# Substitutions in a nanobody modelled against a metal-dependent hydrolase

The starting design was a nanobody (VHH) whose CDR3 loop lay along a strand of a metal-dependent hydrolase from Desulfobacteraceae, while its CDR2 and framework rested on the target's helices.

Target sequence, possibly a single domain: MQKRWGSLSDKGTVTLNTDLIGAPKECIEYVIMHELCHLKYNDHSPDFYKYLDSVIPGWERIKHKL

Starting nanobody: QVQLQESGGGLVQAGGSLRLSCAASGSTDSISLMGWYRQAPGKQRELVAHSSRGGTTYYADSVKGRFTISRDNAKNTVYLQMNSLKPEDTAVYYCNAISREAYYRLTIYWGQGTQVTVSS

Folding the sequences together gives this model.
Amino acid sequence: MQKRWGSLSDKGTVTLNTDLIGAPKECIEYVIMHELCHLKYNDHSPDFYKYLDSVIPGWERIKHKL
Amino acid sequence: QVQLQESGGGLVQAGGSLRLSCAASGSTDSISLMGWYRQAPGKQRELVAHSSRGGTTYYADSVKGRFTISRDNAKNTVYLQMNSLKPEDTAVYYCNAISREAYYRLTIYWGQGTQVTVSS
């Protein structure tokens, strides 16, 4: 993933990339849920993506709209 | 400045049911997502279920078909109906709320946690 759409701070703040202005609601929710998955896995390992897929089935389709 | 009040945890036998509740107060109009996480000893906090204000729901695979999240937007309250409980569901359950504090900034608020213990 070359572009960072969001971040999660140690203090519990999610910051969204301003390039998301006008993005569909499902894309915004995808970014939020992706960052929340880092509460369990703090990298982009295969385990992270298995977890993400379990939480948001079909997330790759949503991501491609970005 | 959202406050979350949890209730409904306890001890239950395997196969049983519990219903968790979490009421939000304060700046509740800005809340986009409310839901439940859980943390068992020695493990990371993991998603159980989330519900958006618009009614979209998200579940962990481990609870699908057994747990149901629901939300009363008028009361700013989220519920977790937990059926067919297993010992593996034993954990501290945390309510959370995701509040949009600014256009590109959201804050995660957490409840204090409520213990759910499922005995075999």
């Amino acid at each position: 993933m070359q572009k960072r759409w969001g971040s999660l701070s140690d203090k519990g703040t999610v910051t969204l990339n301003t390039d998301l202005i006008g993005a569909p609601k499902e894309c915004i929710e995808y970014v939020i849920m992706h960052e929340l998955c880092h509460l369990k896995y703090n990298d982009h390992s295969p385990d992270f993506y298995k977890y993400l897929d379990s939480v948001i089935p079909g997330w790759e389709r949503i991501k491609h709209k970005l | 400045q959202v406050q979350l009040q949890e209730s409904g945890g306890g001890l239950v036998q395997a196969g049983g049911s519990l219903r968790l509740s979490c009421a939000a107060s304060g700046s509740t109009d800005s809340i986009s997502l409310m839901g439940w996480y859980r943390q068992a000893p020695g493990k990371q906090r993991e998603l159980v279920a989330h519900s958006s204000r618009g009614g979209t729901t998200y579940y962990a695979d481990s609870v699908k078909g057994r747990f149901t999240i629901s939300r009363d937007n008028a009361k700013n309250t989220v519920y977790l109906q937990m059926n067919s409980l297993k010992p593996e569901d034993t954990a501290v359950y945390y309510c959370n709320a995701i509040s949009r504090e600014a256009y590109y900034r959201l804050t995660i608020y957490w409840g204090q946690g409520t213990q759910v213990t499922v005995s075999s």

Residues were numbered sequentially along each chain, not by an antibody scheme. Binder Tyr104, Leu106 and Ile108 formed backbone hydrogen bonds with target Leu16, Val14 and Gly12, respectively. CDR2 met target Glu29 and Met33, and the framework covered target Leu39, Lys40, Ser54 and Val55.

All structures were computed, and each substitution's effect was inferred from the predicted interface rather than measured. Each variant was built from the running best and compared with it.

## Isoleucine in place of His50

Binder His50, in CDR2, rested against target Met33. With isoleucine there, predicted binding was much higher, and this variant became the running best. Ile50 kept that contact, and binder Tyr58 gained packing against target Glu29 and Ile56, although some contacts elsewhere were lost. A hydrocarbon side chain probably suited the methionine better than a polar ring.

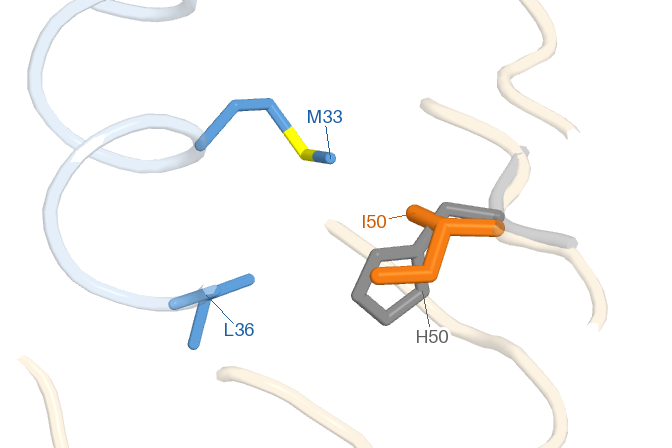
Isoleucine (new, orange) in place of His50 (old, gray), beside target Met33 and Leu36 (blue). The close-ups each come from a single predicted structure, whose polar contacts are dashed; the description keeps to bonds found in a majority of the models.

## Lysine in place of Ile108

Binder Ile108 lay against target Gly12 and Leu36. Predicted affinity after the change to lysine was greatly reduced. The nanobody could not be placed reliably, perhaps because a charge was costly to bury in this nonpolar patch.

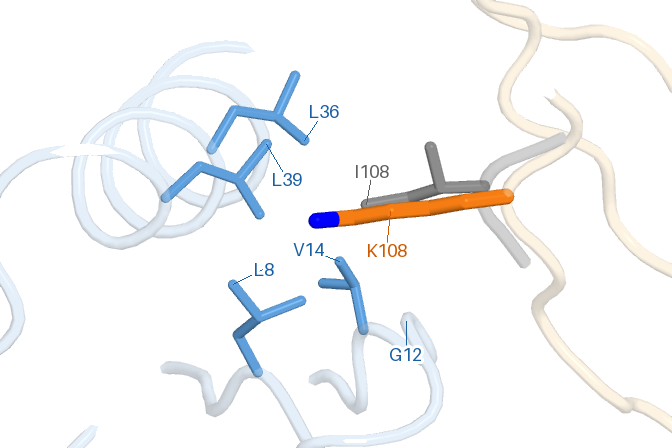
Lysine in place of Ile108, overlaid on the earlier pose near target Gly12 and Leu36.

## Glutamate in place of Leu33

Binder Leu33, in CDR1, touched target Glu29. With glutamate substituted, the complex was predicted to be much less stable. No dependable arrangement emerged, and repulsion between the carboxylates was a plausible cause.

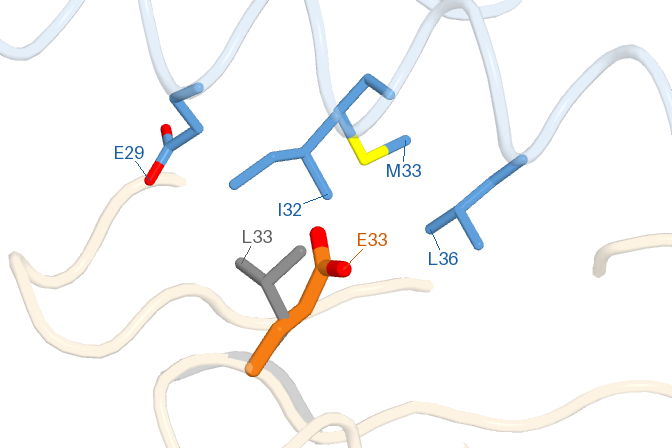
Glutamate in place of Leu33, overlaid on the earlier pose near target Glu29 and Met33.

## Asparagine in place of Tyr104

Binder Tyr104 contacted target Leu16, Asn17 and Thr18. For asparagine, modelled binding was about steady, and tyrosine was retained. Asn104 preserved the backbone bond and the packing against target Leu16 and Thr18, suggesting that the ring contributed little.

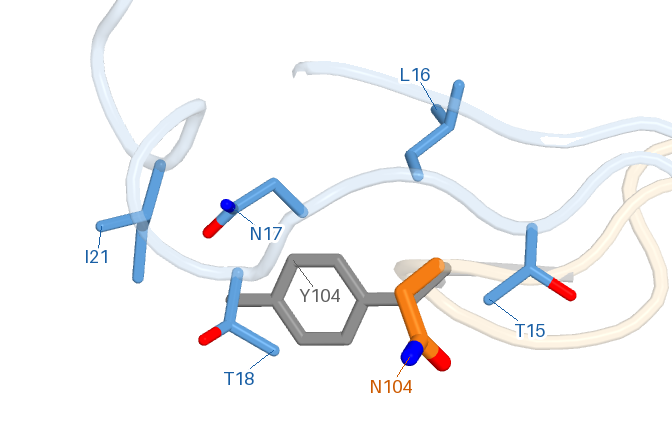
Asparagine in place of Tyr104, beside target Leu16, Asn17 and Thr18.

## Serine in place of Tyr58 and leucine in place of Tyr104

Binder Tyr58 hydrogen-bonded to target Glu29 and pressed against Glu29, Met33 and Ile56, while binder Tyr104 paired with target Leu16. Computed affinity after both substitutions fell sharply. Leu104 kept the pairing, but Ser58 offered only a hydrogen bond to the backbone of target Val55. Losing Tyr58 seemed the likelier cause, though this variant did not isolate it.

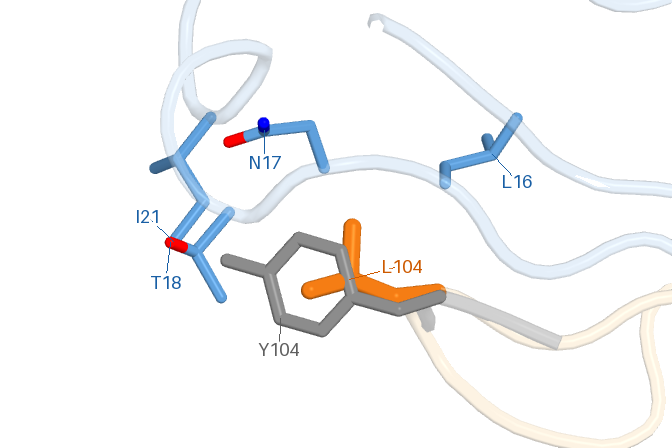
Leucine in place of Tyr104, beside target Leu16 and Thr18.

## Tryptophan in place of Tyr58

Tryptophan replaced the binder tyrosine that spanned target Glu29, Met33 and Ile56. The modelled complex was far less stable, and its geometry was uncertain. The larger ring, lacking a hydroxyl, may have been unable to reproduce tyrosine's fit.

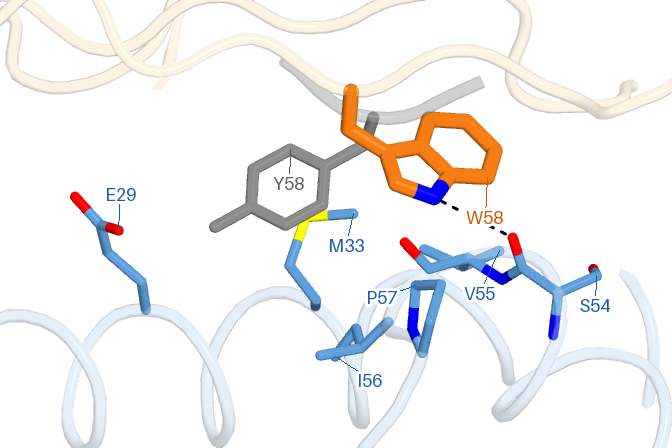
Tryptophan in place of Tyr58, near target Glu29, Met33 and Ile56.

## Asparagine in place of Tyr58

A small amide replaced binder Tyr58, a hydrogen-bond partner of target Glu29. Predicted binding was much lower, with no trustworthy placement. Asparagine was probably too short to supply both the bond and the packing.

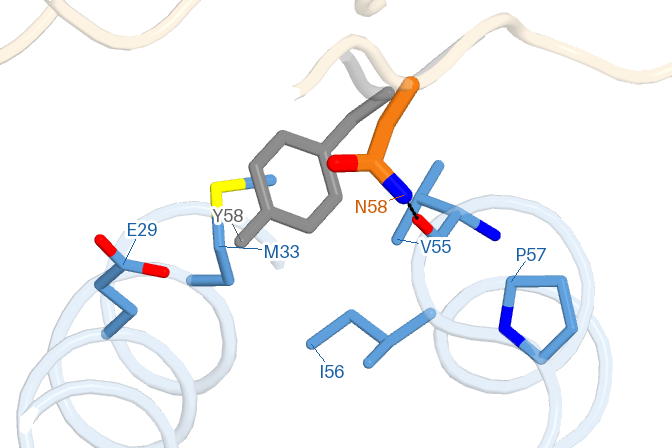
Asparagine in place of Tyr58, near target Glu29 and Met33.

## Histidine in place of Ile50 and phenylalanine in place of Ile108

Binder Ile50 touched target Met33, and binder Ile108 touched target Gly12 and Leu36. Expected affinity after the pair was greatly reduced, and the contacts could not be assigned. Restoring histidine undid an earlier gain, so phenylalanine's own effect remained unclear.

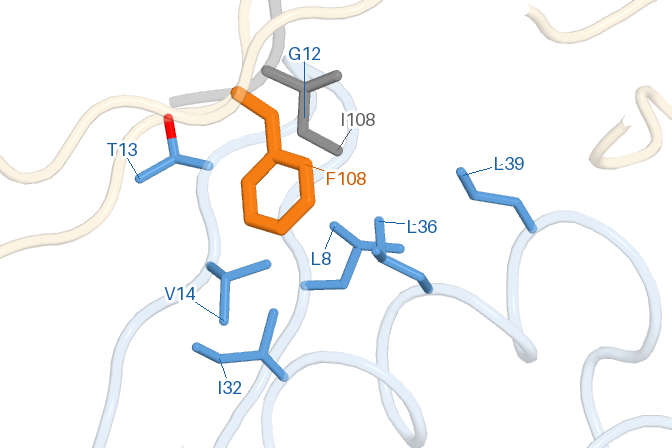
Phenylalanine in place of Ile108, near target Gly12, Val14 and Leu36.

## Threonine in place of Ile108

Threonine, also branched but smaller and polar, replaced binder Ile108 beside target Gly12 and Leu36. The complex was predicted to be far less stable and had no well-defined arrangement. As with lysine, the result suggested that this site needed nonpolar packing.

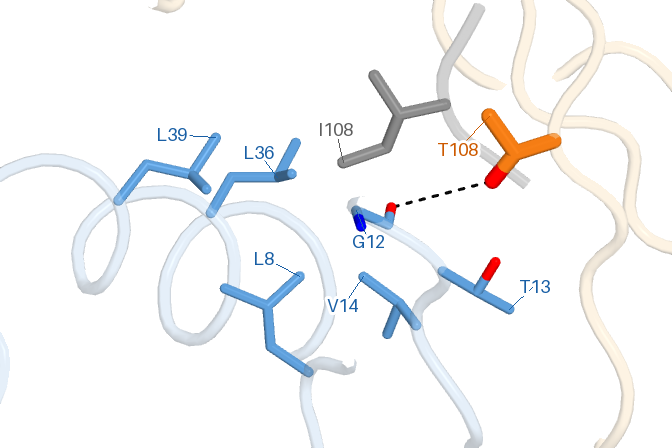
Threonine in place of Ile108, near target Gly12 and Leu36.

## Arginine in place of Thr56

Binder Thr56, in CDR2, only grazed target Glu29. For arginine, predicted binding was higher, and the substitution joined Ile50 in the running best. Arg56 formed salt bridges with target Glu26 and Glu29, its length and positive charge apparently suiting this acidic patch.

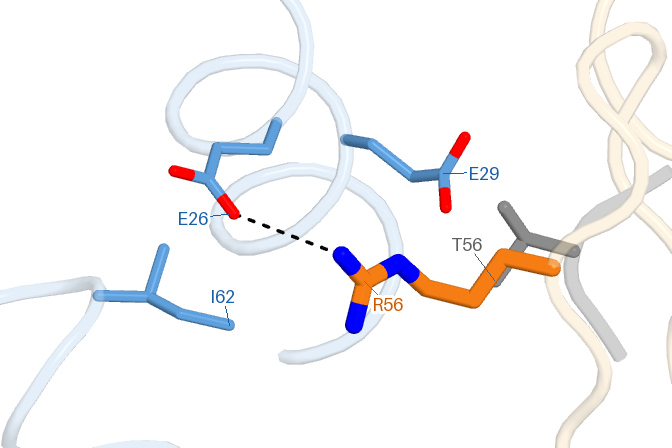
Arginine in place of Thr56, beside target Glu26 and Glu29.

## Lysine in place of Ile50 and methionine in place of Arg56

Binder Ile50 met target Met33, while binder Arg56 bridged target Glu26 and Glu29. Predicted affinity after these substitutions dropped steeply, leaving no reliable pose. Either a charge beside target Met33 or the loss of the salt bridges could have been responsible.

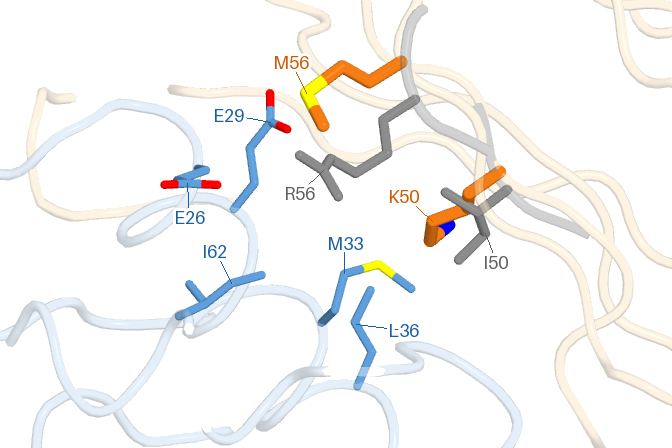
Lysine in place of Ile50 and methionine in place of Arg56, near target Glu26, Glu29 and Met33.

## Arginine in place of Tyr58

Binder Tyr58 engaged target Glu29, Met33 and Ile56. With arginine there, the computed complex was much less stable. Arg58 touched only target Ile56 and formed no salt bridge, while binder Leu33 and Ser52 lost their contacts with target Glu29. A complementary charge apparently could not replace the phenol ring.

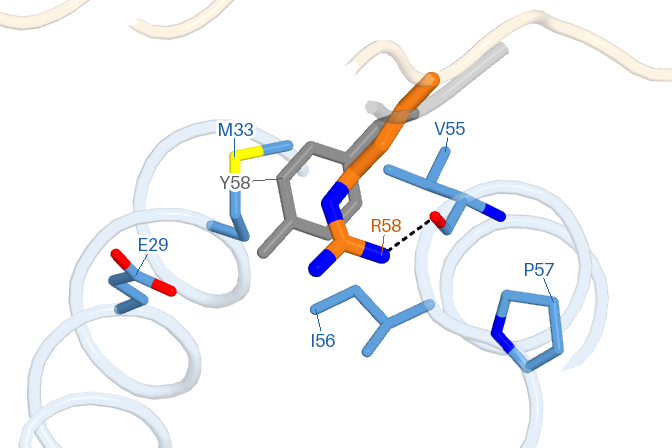
Arginine in place of Tyr58, near target Glu29, Met33 and Ile56.

## Threonine in place of Arg105

Binder Arg105 leaned on target Thr13. With threonine, predicted binding was essentially steady, and arginine stayed. Thr105 merely brushed target Thr13 and Val14, so the original contact probably mattered little.

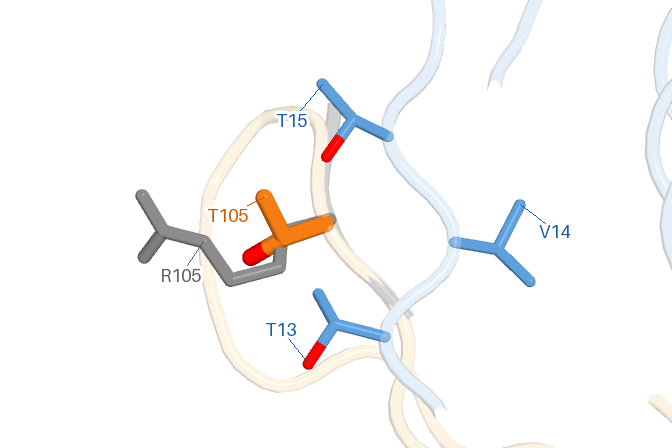
Threonine in place of Arg105, beside target Thr13 and Val14.

## Histidine in place of Tyr58 and arginine in place of Tyr103

Binder Tyr58 contacted target Glu29, Met33 and Ile56, and binder Tyr103 rested on target Ile21. Modelled affinity after both changes was reduced. His58 kept target Met33 and Ile56 but lost Glu29, and Arg103 scarcely reached target Ile21. Histidine's ring may have partly stood in for tyrosine's, but the two effects were not separable.

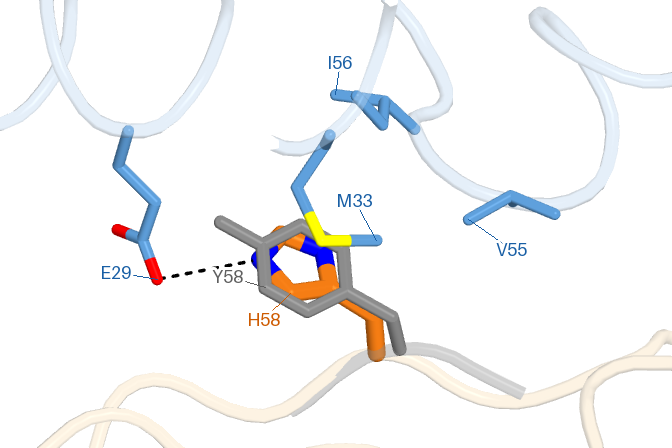
Histidine in place of Tyr58, near target Glu29, Met33 and Ile56.

## Isoleucine in place of Tyr59 and methionine in place of Leu106

Binder Tyr59 skimmed target Ser54 and Val55, whereas binder Leu106 nestled among target Val14, Leu16 and Ile32. With both replaced, the complex was predicted to be less stable. Ile59 remained peripheral, and Met106 kept its backbone bond but packed only against target Ile32. That thinner packing was a possible cause, although neither substitution was tested alone.

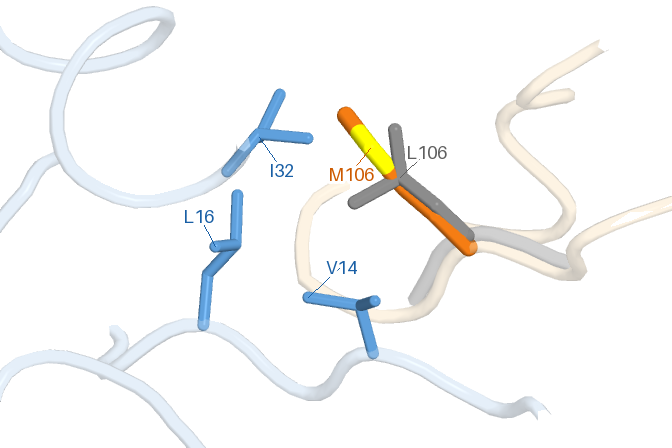
Methionine in place of Leu106, beside target Val14, Leu16 and Ile32.

## Tryptophan in place of Arg100 and phenylalanine in place of Tyr103

Binder Arg100 made marginal contact with target Leu16, Ile28 and Ile32, and binder Tyr103 lay on target Ile21. For this pair, predicted binding was higher, and both entered the running best. Trp100 packed against the residues that arginine had skirted, while Phe103 covered target Leu20 as well as Ile21. Fuller burial of nonpolar surface probably helped, though neither substitution could be credited alone.

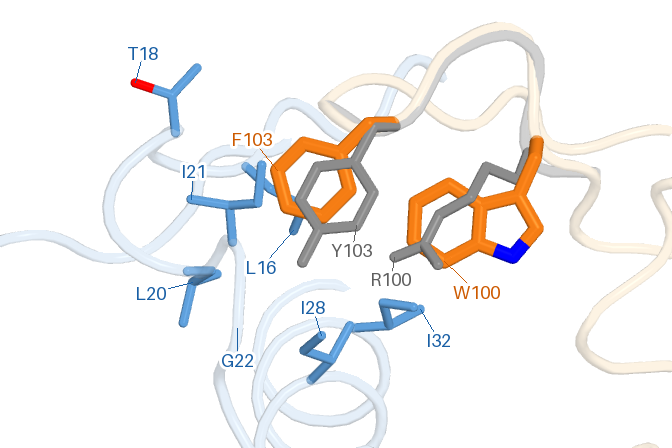
Tryptophan in place of Arg100 and phenylalanine in place of Tyr103, beside target Leu16, Leu20, Ile21, Ile28 and Ile32.

## Serine in place of Tyr58

Binder Tyr58 now touched target Val55 alongside Glu29, Met33 and Ile56. Predicted affinity after serine alone was greatly reduced. Ser58 contacted only target Val55, and its hydrogen bond to that backbone apparently could not compensate for the missing ring and Glu29 bond.

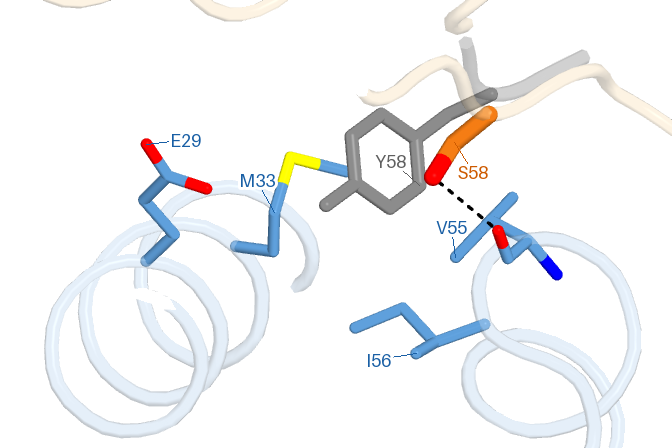
Serine in place of Tyr58, near target Glu29, Met33 and Val55.

## Glutamine in place of Ser32 and aspartate in place of Tyr58

Binder Ser32 lightly touched target Ile32, while binder Tyr58 was hydrogen-bonded to target Glu29. With both substitutions, the modelled complex was far less stable and its orientation uncertain. Aspartate removed the ring and may have repelled target Glu29; glutamine's contribution was unknown.

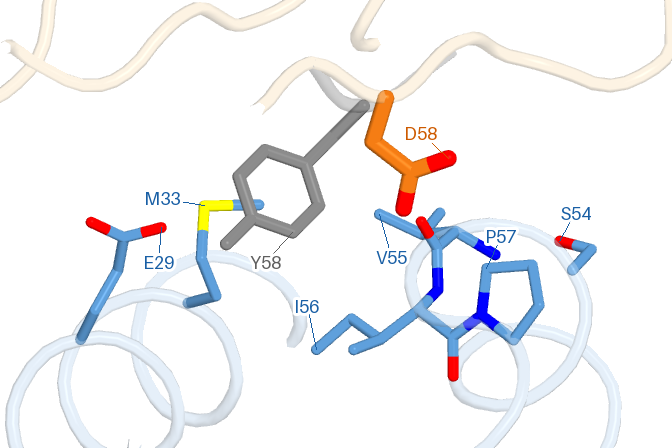
Aspartate in place of Tyr58, overlaid on the earlier pose near target Glu29 and Met33.

## The final design and what the predictions favored

The best design carried isoleucine in place of His50, arginine in place of Thr56, tryptophan in place of Arg100 and phenylalanine in place of Tyr103. Its interface was confidently modelled, and its predicted binding far exceeded that of the starting design.

Final nanobody: QVQLQESGGGLVQAGGSLRLSCAASGSTDSISLMGWYRQAPGKQRELVAISSRGGRTYYADSVKGRFTISRDNAKNTVYLQMNSLKPEDTAVYYCNAISWEAFYRLTIYWGQGTQVTVSS

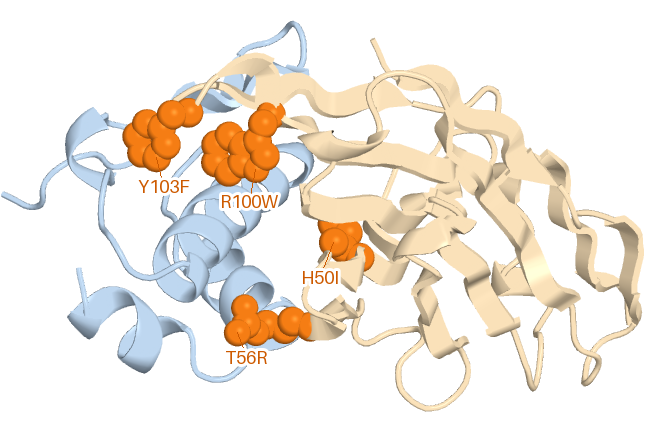
The final complex, with the target pale blue, the binder pale orange and the substituted side chains as orange spheres.

The predictions favored a binder that paired its CDR3 backbone with the target strand and covered the neighboring hydrophobic surface. That meant binder Ile50 against target Met33, binder Ile108 against target Leu36 and, on evidence from paired substitutions only, leucine at 106 and aromatic rings at 100 and 103. Binder Tyr58, combining packing with a hydrogen bond to target Glu29, was preferred over every replacement tried. Arginine was favored at binder position 56, near target Glu26 and Glu29, although its salt bridges were not evident in the final model.

Binder positions 104 and 105 tolerated smaller polar side chains. The predictions argued against replacing Tyr58, placing an acidic residue beside target Glu29, or putting polar or charged side chains at binder positions 50 and 108.